# Reading an Interface: A Two-Helix Minibinder on a YdhG-Like Domain

## The target and its site

The target is a YdhG-like domain-containing protein, and the sequence used here may be only one domain of it. The binder is a minibinder of 65 residues. All structures and outcomes below are computer predictions; nothing was measured in an assay.

Target sequence: MSSTFLTVDEYIDSLSGKAKANATIVRKIIKESAPDAEEGIFYNMPGYKLNGPLVYFASYEKHIGFYPTPSGIETFKRELAIYKSAKGSVQFPLSKPMPLKLISKIVKFRVKDNLRLRVSPS

Starting design: SMSLDEIERRVAAGPDLEESYELILDLEERMSRGEFGPADLEQAKRLFAQLKERVARLVEERRRR

Predicted starting complex, target first:
Amino acid sequence: MSSTFLTVDEYIDSLSGKAKANATIVRKIIKESAPDAEEGIFYNMPGYKLNGPLVYFASYEKHIGFYPTPSGIETFKRELAIYKSAKGSVQFPLSKPMPLKLISKIVKFRVKDNLRLRVSPS
Amino acid sequence: SMSLDEIERRVAAGPDLEESYELILDLEERMSRGEFGPADLEQAKRLFAQLKERVARLVEERRRR
């Protein structure tokens, strides 16, 4: 079965209000923080790959779900403490500003992690 | 990191979309890094396929509401 969306543009265009504004801003900071990453739709949500999976995000009714892998969550656990999180995910409420500096730091960490740990066997 | 048996228990419990994404992405990352031996890889691939199908179903259900 084909994906609901073919591109992240289409995904964001399907959103409205705070969800659309926040998803647009999150997309922008990810692209700025990982300019060499491939952007696409994976599992019906926006995702980024750079020498393997990098980060993903999805829009929910009242938050943006951010998926930087368990290492991204654990490494930034202290700074993420004010948000609801799980082992590999964190929720950014639509009622609050997106933490752009923190998202950038996490994405840049994930870039370094992927490039260091994945040189072989790819 | 979460054991494959624990992931399997969570899949069996019927995770919502958000948890399903967490599980599927954990498996994807670990498979991409070559973290599984042959027996574990078979289990990981099976759970990954189940989660992909579940995500597709949950996304379709959300669209209908």

The site centred on the target's strands, where Met45, Lys49, Tyr56, His63, Tyr67 and Gln91 were exposed. Loop residues Tyr43, Pro53, Tyr60, Lys87 and Ser89 surrounded them, and the target's first few residues lay at one edge. The surface was therefore rich in tyrosine, with polar and positively charged groups around it. In the modelled starting complex, the binder's helix 2 covered most of this surface, while helix 3 added contacts near Tyr43 and Asn44. Each trial below altered the running best, which was at first the starting design.

## The acidic face of helix 2

The first trial combined p.Glu18Ala/p.Glu22Arg/p.Glu29Asp/p.Arg33Ser, and the binder was likely far looser than the running best, which stayed in place. Glu18 had hydrogen-bonded to the target's His63 and Gln91, and Glu22 to the backbone of Lys87 and Gly88. Glu29 had paired with Arg110 and Arg118, and Arg33 with Asp113. The model could not place the variant reliably, so its new contacts are unknown. One plausible factor is that Arg22 brought positive charge towards Lys87.

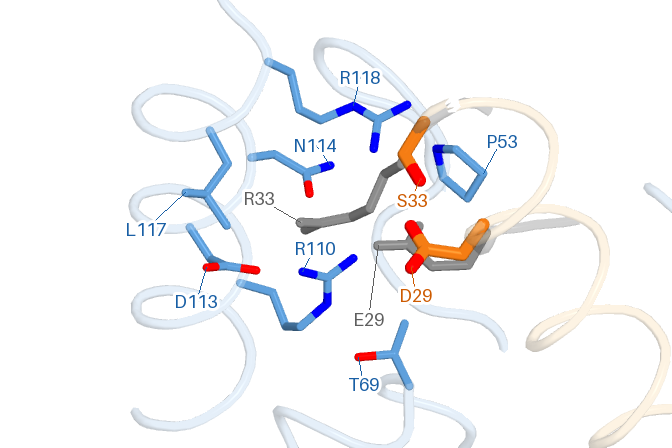
Close-up of p.Arg33Ser and p.Glu29Asp, with the old side chains in gray, the new ones in orange and target residues including Thr69, Arg110, Asp113 and Arg118 in blue. The close-ups each come from a single predicted structure, whose polar contacts are dashed; the discussion ignores those that don't recur across predictions.

According to the prediction, the second trial's p.Met2Phe/p.Glu18Tyr/p.Glu28Trp/p.Ser32Lys made the binder far worse at holding the target, and the running best was kept. Met2 had made only loose contact with Lys87. Glu28 had done much more: it hydrogen-bonded to Tyr43 and Tyr56 and formed a salt bridge with Lys49. Ser32 had hydrogen-bonded to Arg118. No trustworthy pose emerged for the variant. Tryptophan carries no negative charge to offer Lys49, which may have contributed.

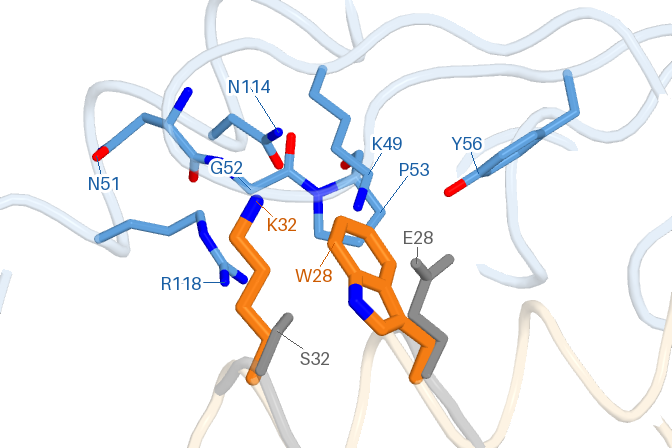
Close-up of p.Glu28Trp and p.Ser32Lys, with target residues including Lys49, Pro53, Tyr56 and Arg118.

With p.Ile24Trp/p.Arg33Phe in the third trial, the binder was expected to bind far less tightly, so the running best did not change. Ile24 had rested against the target's Tyr43. Arg33 had paired with Asp113 and touched Leu117, although the like charges of Arg110 and Arg118 were close by. The variant's own contacts could not be read with confidence. Phenylalanine cannot form a salt bridge with Asp113, a possible cost, but the trial does not separate the two substitutions.

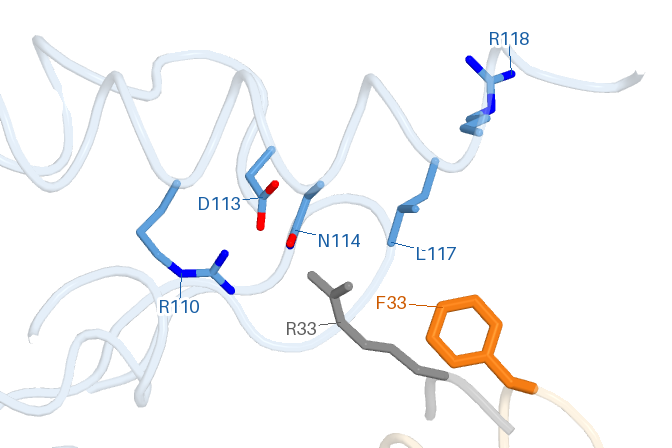
Close-up of p.Arg33Phe, with target residues Arg110, Asp113, Asn114, Leu117 and Arg118.

## The hydrophobic centre of helix 2

In the fourth trial, p.Leu25Ser/p.Arg33Trp showed much poorer predicted binding, and the running best was retained. Leu25 had sat among the target's Tyr43, Met45, Tyr56 and Tyr67, while Arg33 had held its salt bridge with Asp113. The prediction gave no dependable position for either new side chain. Serine is small and polar, so it probably could not replace leucine's hydrophobic contacts.

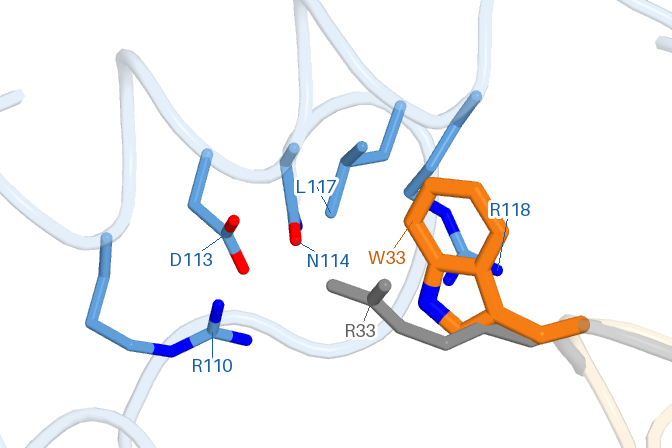
Close-up of p.Arg33Trp, with target residues Arg110, Asp113, Asn114, Leu117 and Arg118.

Against the target, the fifth trial's p.Leu17Pro/p.Glu18Ile/p.Leu25Tyr/p.Glu28Arg was predicted to perform far worse than the running best, which carried on unchanged. The substitutions touched four contact points: Leu17 against Tyr60, Glu18 with His63 and Gln91, Leu25 in its cluster of tyrosines, and Glu28 beside Lys49. The variant's pose was too uncertain to interpret. Arg28 would have set positive charge against positive charge at Lys49, a likely contributor among several.

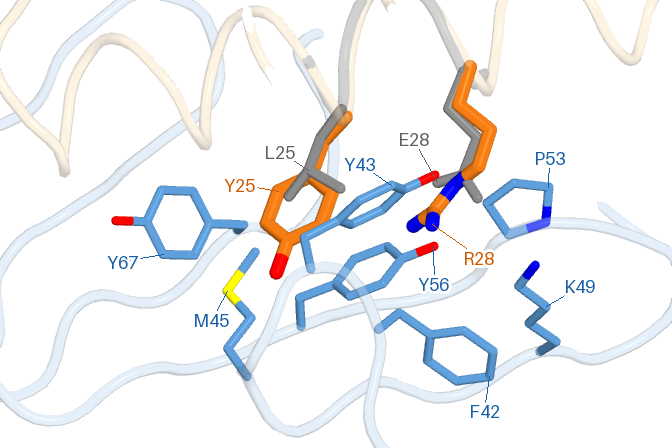
Close-up of p.Glu28Arg and p.Leu25Tyr, with target residues including Tyr43, Met45, Lys49, Tyr56 and Tyr67.

Computed against the running best, the sixth trial's p.Met2Ile/p.Glu18Ile was strongly negative for binding and was not carried forward. Met2 had scarcely met the target, whereas Glu18 had touched Tyr60 and hydrogen-bonded to His63 and Gln91. Again the model offered no firm pose. The isoleucine side chain cannot form hydrogen bonds, so position 18 is the likelier source of the loss, though the pair was not split.

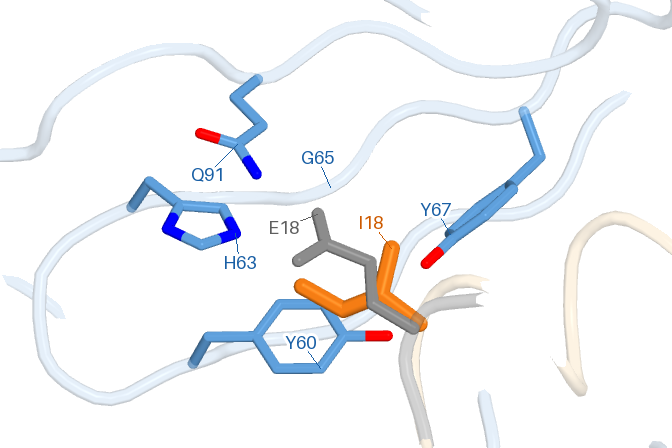
Close-up of p.Glu18Ile, with target residues Tyr60, His63, Gly65, Tyr67 and Gln91.

The seventh trial joined p.Leu25Glu/p.Asp26Gly/p.Glu28Asp/p.Phe48Leu, and the binder was likely far looser than the running best, which remained the starting design. Leu25 and Glu28 had held their places around Tyr43 and Tyr56, Phe48 on helix 3 had lain against Tyr43, and Asp26 had only grazed Pro70. The variant's contacts were left unresolved. Glu25 would have put a charge where leucine had made hydrophobic contacts, which may explain part of the drop.

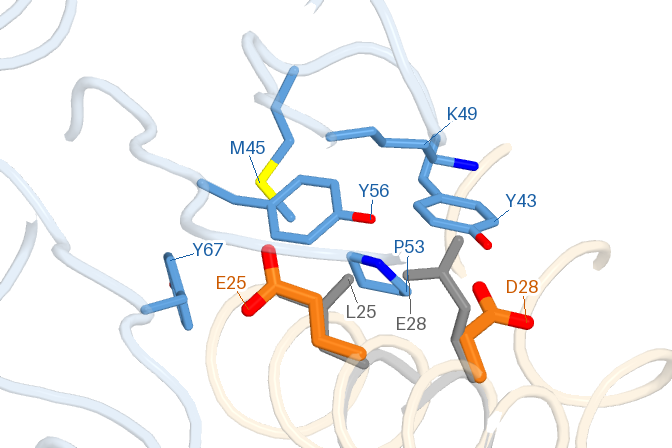
Close-up of p.Glu28Asp and p.Leu25Glu, with target residues including Tyr43, Met45, Lys49, Tyr56 and Tyr67.

## Position 21 and the strand surface

According to the prediction, the eighth trial's p.Leu17Met/p.Tyr21Trp made the binder worse at holding the target, and the running best stood. Tyr21 had hydrogen-bonded to the backbone of Tyr43 and lain against Tyr43, Met45 and Tyr67. Trp21 kept the hydrogen bond and reached Ala58 and Tyr60, but gave up its packing against Tyr43. Met17 lost leucine's contact with Tyr60, and Val55 on helix 3 came away from Tyr43. The larger aromatic ring apparently did not make up for these losses.

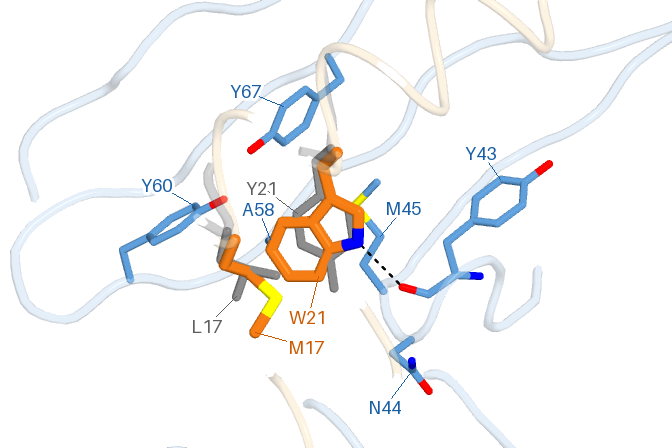
Close-up of p.Tyr21Trp and p.Leu17Met, with target residues Tyr43, Asn44, Met45, Ala58, Tyr60 and Tyr67.

With p.Tyr21Ile/p.Glu22Leu/p.Leu25Tyr/p.Lys52Met in the ninth trial, the binder was expected to bind far less tightly, and the running best was unaltered. The whole binder shifted. Ile21 touched only Tyr67, and Leu22 met Pro70 and Lys87. Tyr25 hydrogen-bonded to the backbone of Tyr67 but left Tyr43 and Met45, while Met52 kept Tyr43 and added Met1. Glu18 lost Tyr60 and His63. Isoleucine and leucine could not replace the side-chain hydrogen bonds of Tyr21 and Glu22, a probable part of the cost.

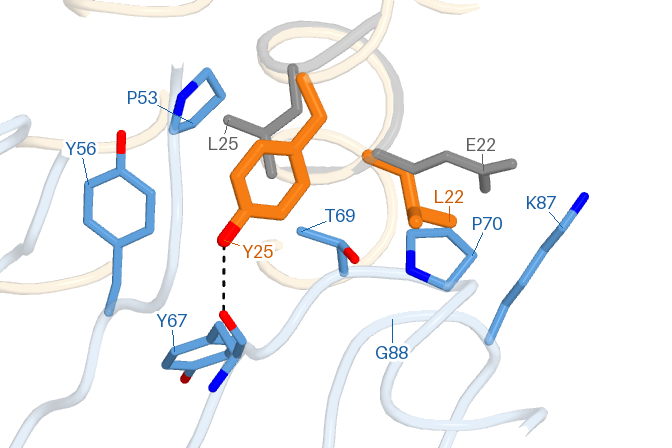
Close-up of p.Leu25Tyr and p.Glu22Leu, with target residues including Pro53, Tyr56, Tyr67, Pro70 and Lys87.

In the tenth trial, p.Tyr21Gln/p.Val59Ala showed better predicted binding and became the new running best. Gln21 kept the hydrogen bond to the backbone of Tyr43 and the contact with Met45, gave up the packing against Tyr43 and Tyr67, and gained a hydrogen bond to Tyr60. Ala59 still touched Asn44, as valine had. Glu22 lost its hydrogen bonds to the backbone of Lys87 and Gly88. Glutamine's polar side chain suits the new link to Tyr60, which may underlie the gain, but the two substitutions were not tested apart.

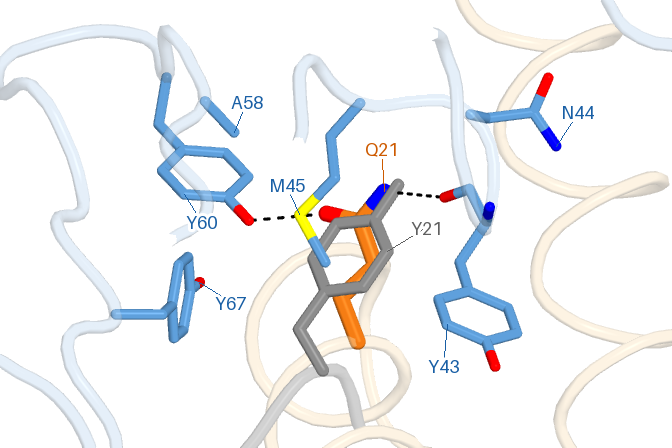
Close-up of p.Tyr21Gln, with target residues Tyr43, Asn44, Met45, Ala58, Tyr60 and Tyr67.

Against the target, the eleventh trial's p.Gln21Tyr/p.Ile24Leu/p.Ala56Ser/p.Leu58Ala was predicted to perform worse than the running best, which was kept. Tyr21 regained its packing against Tyr43 and Tyr67 but lost the hydrogen bond to Tyr60. Leu24 still met Tyr43, Ser56 stayed as marginal as alanine had been, and position 58 faced no target residue before or after. The lost polar contact at position 21 is the clearest candidate, though not an isolated one.

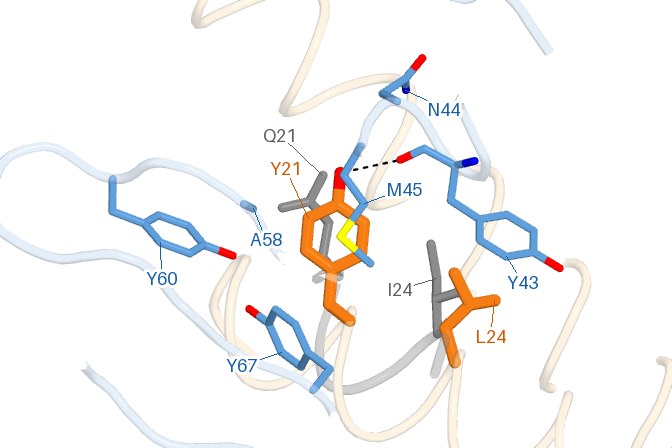
Close-up of p.Gln21Tyr and p.Ile24Leu, with target residues Tyr43, Asn44, Met45, Ala58, Tyr60 and Tyr67.

## Helix 3 and the target's first residues

Computed against the running best, the twelfth trial's p.Gln43Trp/p.Arg54Ala was flat for binding, and neither substitution was carried forward. Both positions lie on helix 3, and neither had a lasting contact with the target before or after. That fits the absence of any clear effect.

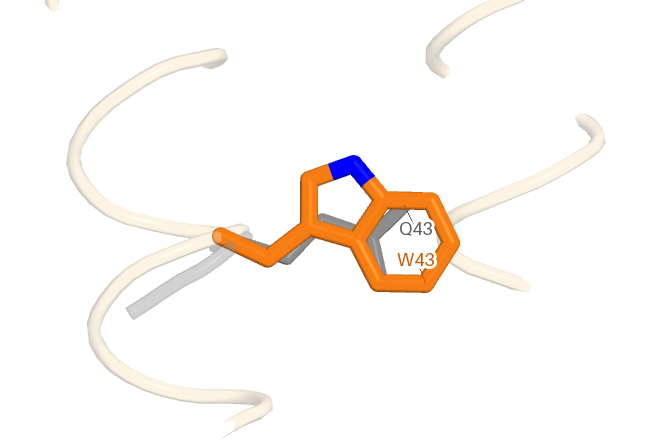
Close-up of p.Gln43Trp, where no target residue is close enough to be drawn.

The thirteenth trial brought together p.Glu29Tyr/p.Arg54Ala/p.Val55Ile/p.Ala56Pro, and the binder was likely tighter than the running best, whose place it took. Glu29 had touched Pro70; Tyr29 lay against both Thr69 and Pro70. Ile55 met Tyr43 where valine had met Asn44, and the backbone of Pro56 hydrogen-bonded to Ser3. Arg62 now rested on Tyr60, while Lys52 left Tyr43. Wider hydrophobic contact from Tyr29 and Ile55 may have helped, but the shares cannot be divided.

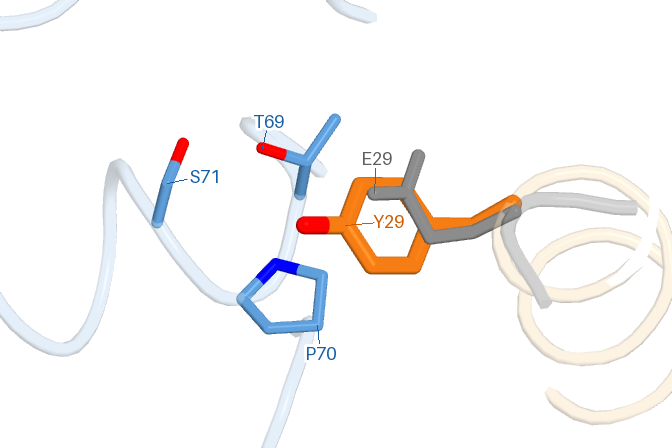
Close-up of p.Glu29Tyr, with target residues Thr69, Pro70 and Ser71.

According to the prediction, the fourteenth trial's p.Glu28Arg/p.Tyr29His/p.Ile55Glu/p.Arg63His made the binder far worse at holding the target, so the running best was unchanged. Glu28 had hydrogen-bonded to Tyr43 and Tyr56, Tyr29 had covered Thr69 and Pro70, Ile55 had touched Tyr43, and Arg63 had come near Ser2 and Ser3. No pose was firm enough to show what replaced them. Glu55 would have exchanged a hydrophobic contact for a charge, one possible cause.

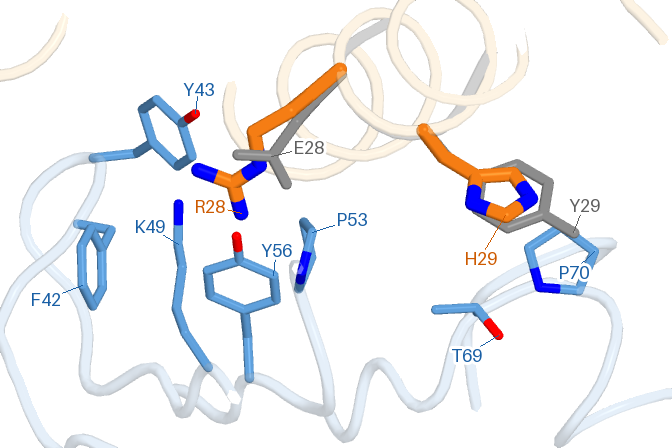
Close-up of p.Glu28Arg and p.Tyr29His, with target residues including Tyr43, Lys49, Tyr56, Thr69 and Pro70.

With p.Ser20Ala/p.Asp26Ser/p.Met31Ile/p.Glu42Val in the fifteenth trial, the binder was expected to bind more tightly, and it became the running best. None of the four side chains had a steady contact with the target, before or after. The changes appeared elsewhere on helix 3: Ala59 and Arg63 came to rest on Ser3, and Glu60 hydrogen-bonded to it. The contacts do not show how the substitutions led to this.

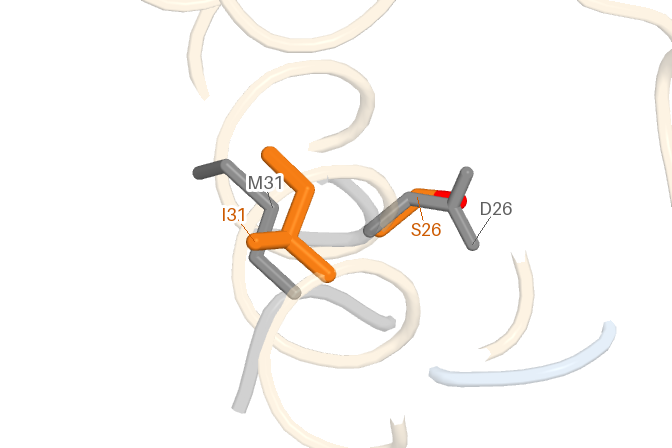
Close-up of p.Asp26Ser and p.Met31Ile, where no target residue is close enough to be drawn.

## Both helices together

In the sixteenth trial, p.Gln21Met/p.Glu22Asn/p.Tyr29His/p.Ile55Glu showed much poorer predicted binding, and the running best stayed. Gln21 had hydrogen-bonded to Tyr60 and to the backbone of Tyr43. Glu22 had touched Tyr67 and hydrogen-bonded to Ser89, while Tyr29 and Ile55 had supplied packing. The variant could not be placed with confidence. Methionine cannot reproduce glutamine's hydrogen bonds, which is one likely loss among the four.

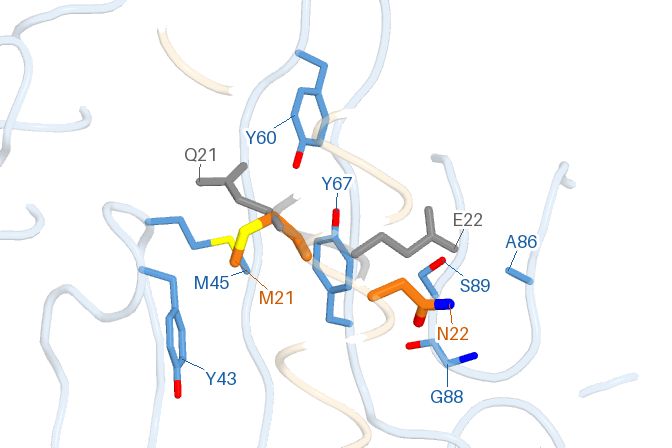
Close-up of p.Gln21Met and p.Glu22Asn, with target residues including Tyr43, Met45, Tyr60, Tyr67 and Ser89.

Against the target, the seventeenth trial's p.Glu18Lys/p.Glu22Lys/p.Ala59Leu/p.Arg62Asp was predicted to perform worse than the running best, which was retained. Lys18 still touched Tyr60 but lost the hydrogen bonds to His63 and Gln91. Lys22 and Asp62 had no steady partner, and Leu59 moved from Ser3 to Asn44. Glu28 gained a salt bridge with Lys49, and Arg33 one with Asp113. These new charge pairs apparently did not repay the polar contacts lost at positions 18 and 22.

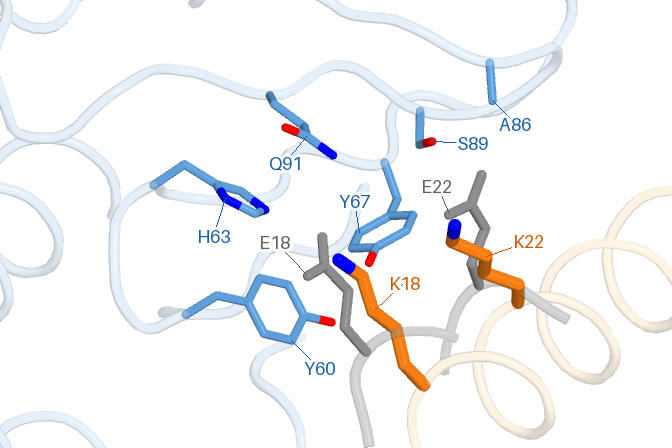
Close-up of p.Glu18Lys and p.Glu22Lys, with target residues Tyr60, His63, Tyr67, Ala86, Ser89 and Gln91.

Computed against the running best, the eighteenth trial's p.Glu22Leu/p.Leu25Lys/p.Glu60Gln/p.Arg62Trp was strongly negative for binding and was set aside. Glu22 had held Ser89, Leu25 its four hydrophobic and aromatic neighbours, Glu60 Ser3, and Arg62 Tyr60. What the new side chains touched could not be determined. Lys25 would have brought a charge into leucine's hydrophobic surroundings, a probable contributor.

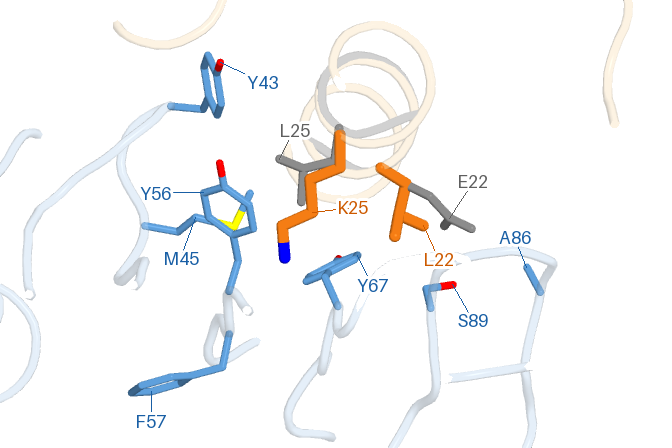
Close-up of p.Leu25Lys and p.Glu22Leu, with target residues including Tyr43, Met45, Tyr56, Tyr67 and Ser89.

The nineteenth trial tested p.Gln21Leu/p.Ile24Val/p.Phe48Tyr/p.Glu60Leu, and the binder was likely looser than the running best, which held its place. Leu21 touched Met45 and Tyr60 but lost both of glutamine's hydrogen bonds. Val24 still met Tyr43, and Tyr48 even added a hydrogen bond to it. At position 60, contact with Ser3 now came through the backbone and leucine packing. The polar loss at position 21 fits the result best, without being proved by it.

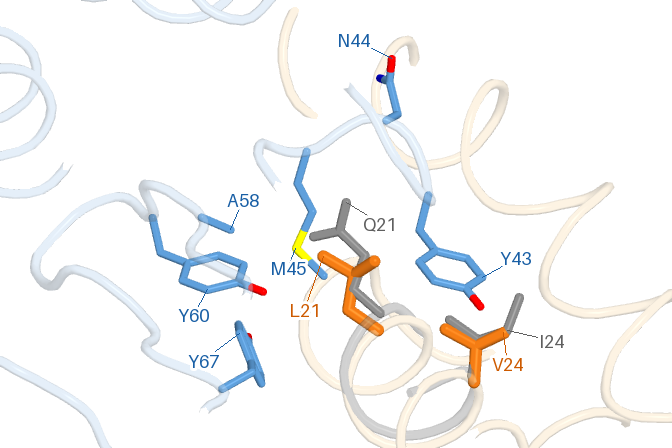
Close-up of p.Gln21Leu and p.Ile24Val, with target residues Tyr43, Asn44, Met45, Ala58, Tyr60 and Tyr67.

## The design that remained

The overall best was the variant from the fifteenth trial, predicted to bind far better than the starting design. Its modelled interface was confident, and also included hydrogen bonds from Ser1 to Lys87 and from Arg63 to the backbone of Met1.

Final design: SMSLDEIERRVAAGPDLEEAQELILSLEYRISRGEFGPADLVQAKRLFAQLKEAIPRLAEERRRR

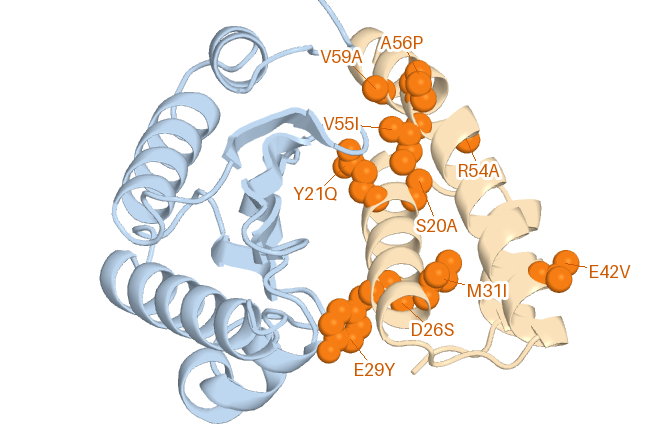
The whole final complex, with the target in pale blue, the binder in pale orange and the side chains that differ from the start shown as orange spheres.

## What this target wants from a binder

The predictions favor a helix 2 that alternates hydrophobic and polar contacts. Position 25 carried the centre: leucine sat among Tyr43, Met45, Tyr56 and Tyr67, and every trial that put serine, tyrosine, glutamate or lysine there lost ground. Glutamate was favored at 18, 22 and 28, where it could reach His63 and Gln91, Ser89, and Tyr43 and Tyr56 respectively. No replacement tried at these positions came out ahead, though each was tested alongside other substitutions.

Position 21 favored glutamine, which joined the backbone of Tyr43 to Tyr60. Tyrosine, tryptophan, isoleucine, leucine and methionine all appeared in weaker predicted variants. At 29, tyrosine against Thr69 and Pro70 looked better than glutamate, while both variants with histidine fell far behind. Those same two variants also carried glutamate at 55, so the blame cannot be divided.

On helix 3, a hydrophobic side chain at 55 and an aromatic one at 48 suited Tyr43, while small alanine at 59 accompanied the contacts with Ser3. The things to avoid are charge in leucine's place at 25, positive charge at 18, 22 or 28, and purely hydrophobic side chains at 21. Substitutions away from the interface also deserve a trial, since one such set accompanied a predicted gain that its own contacts could not explain.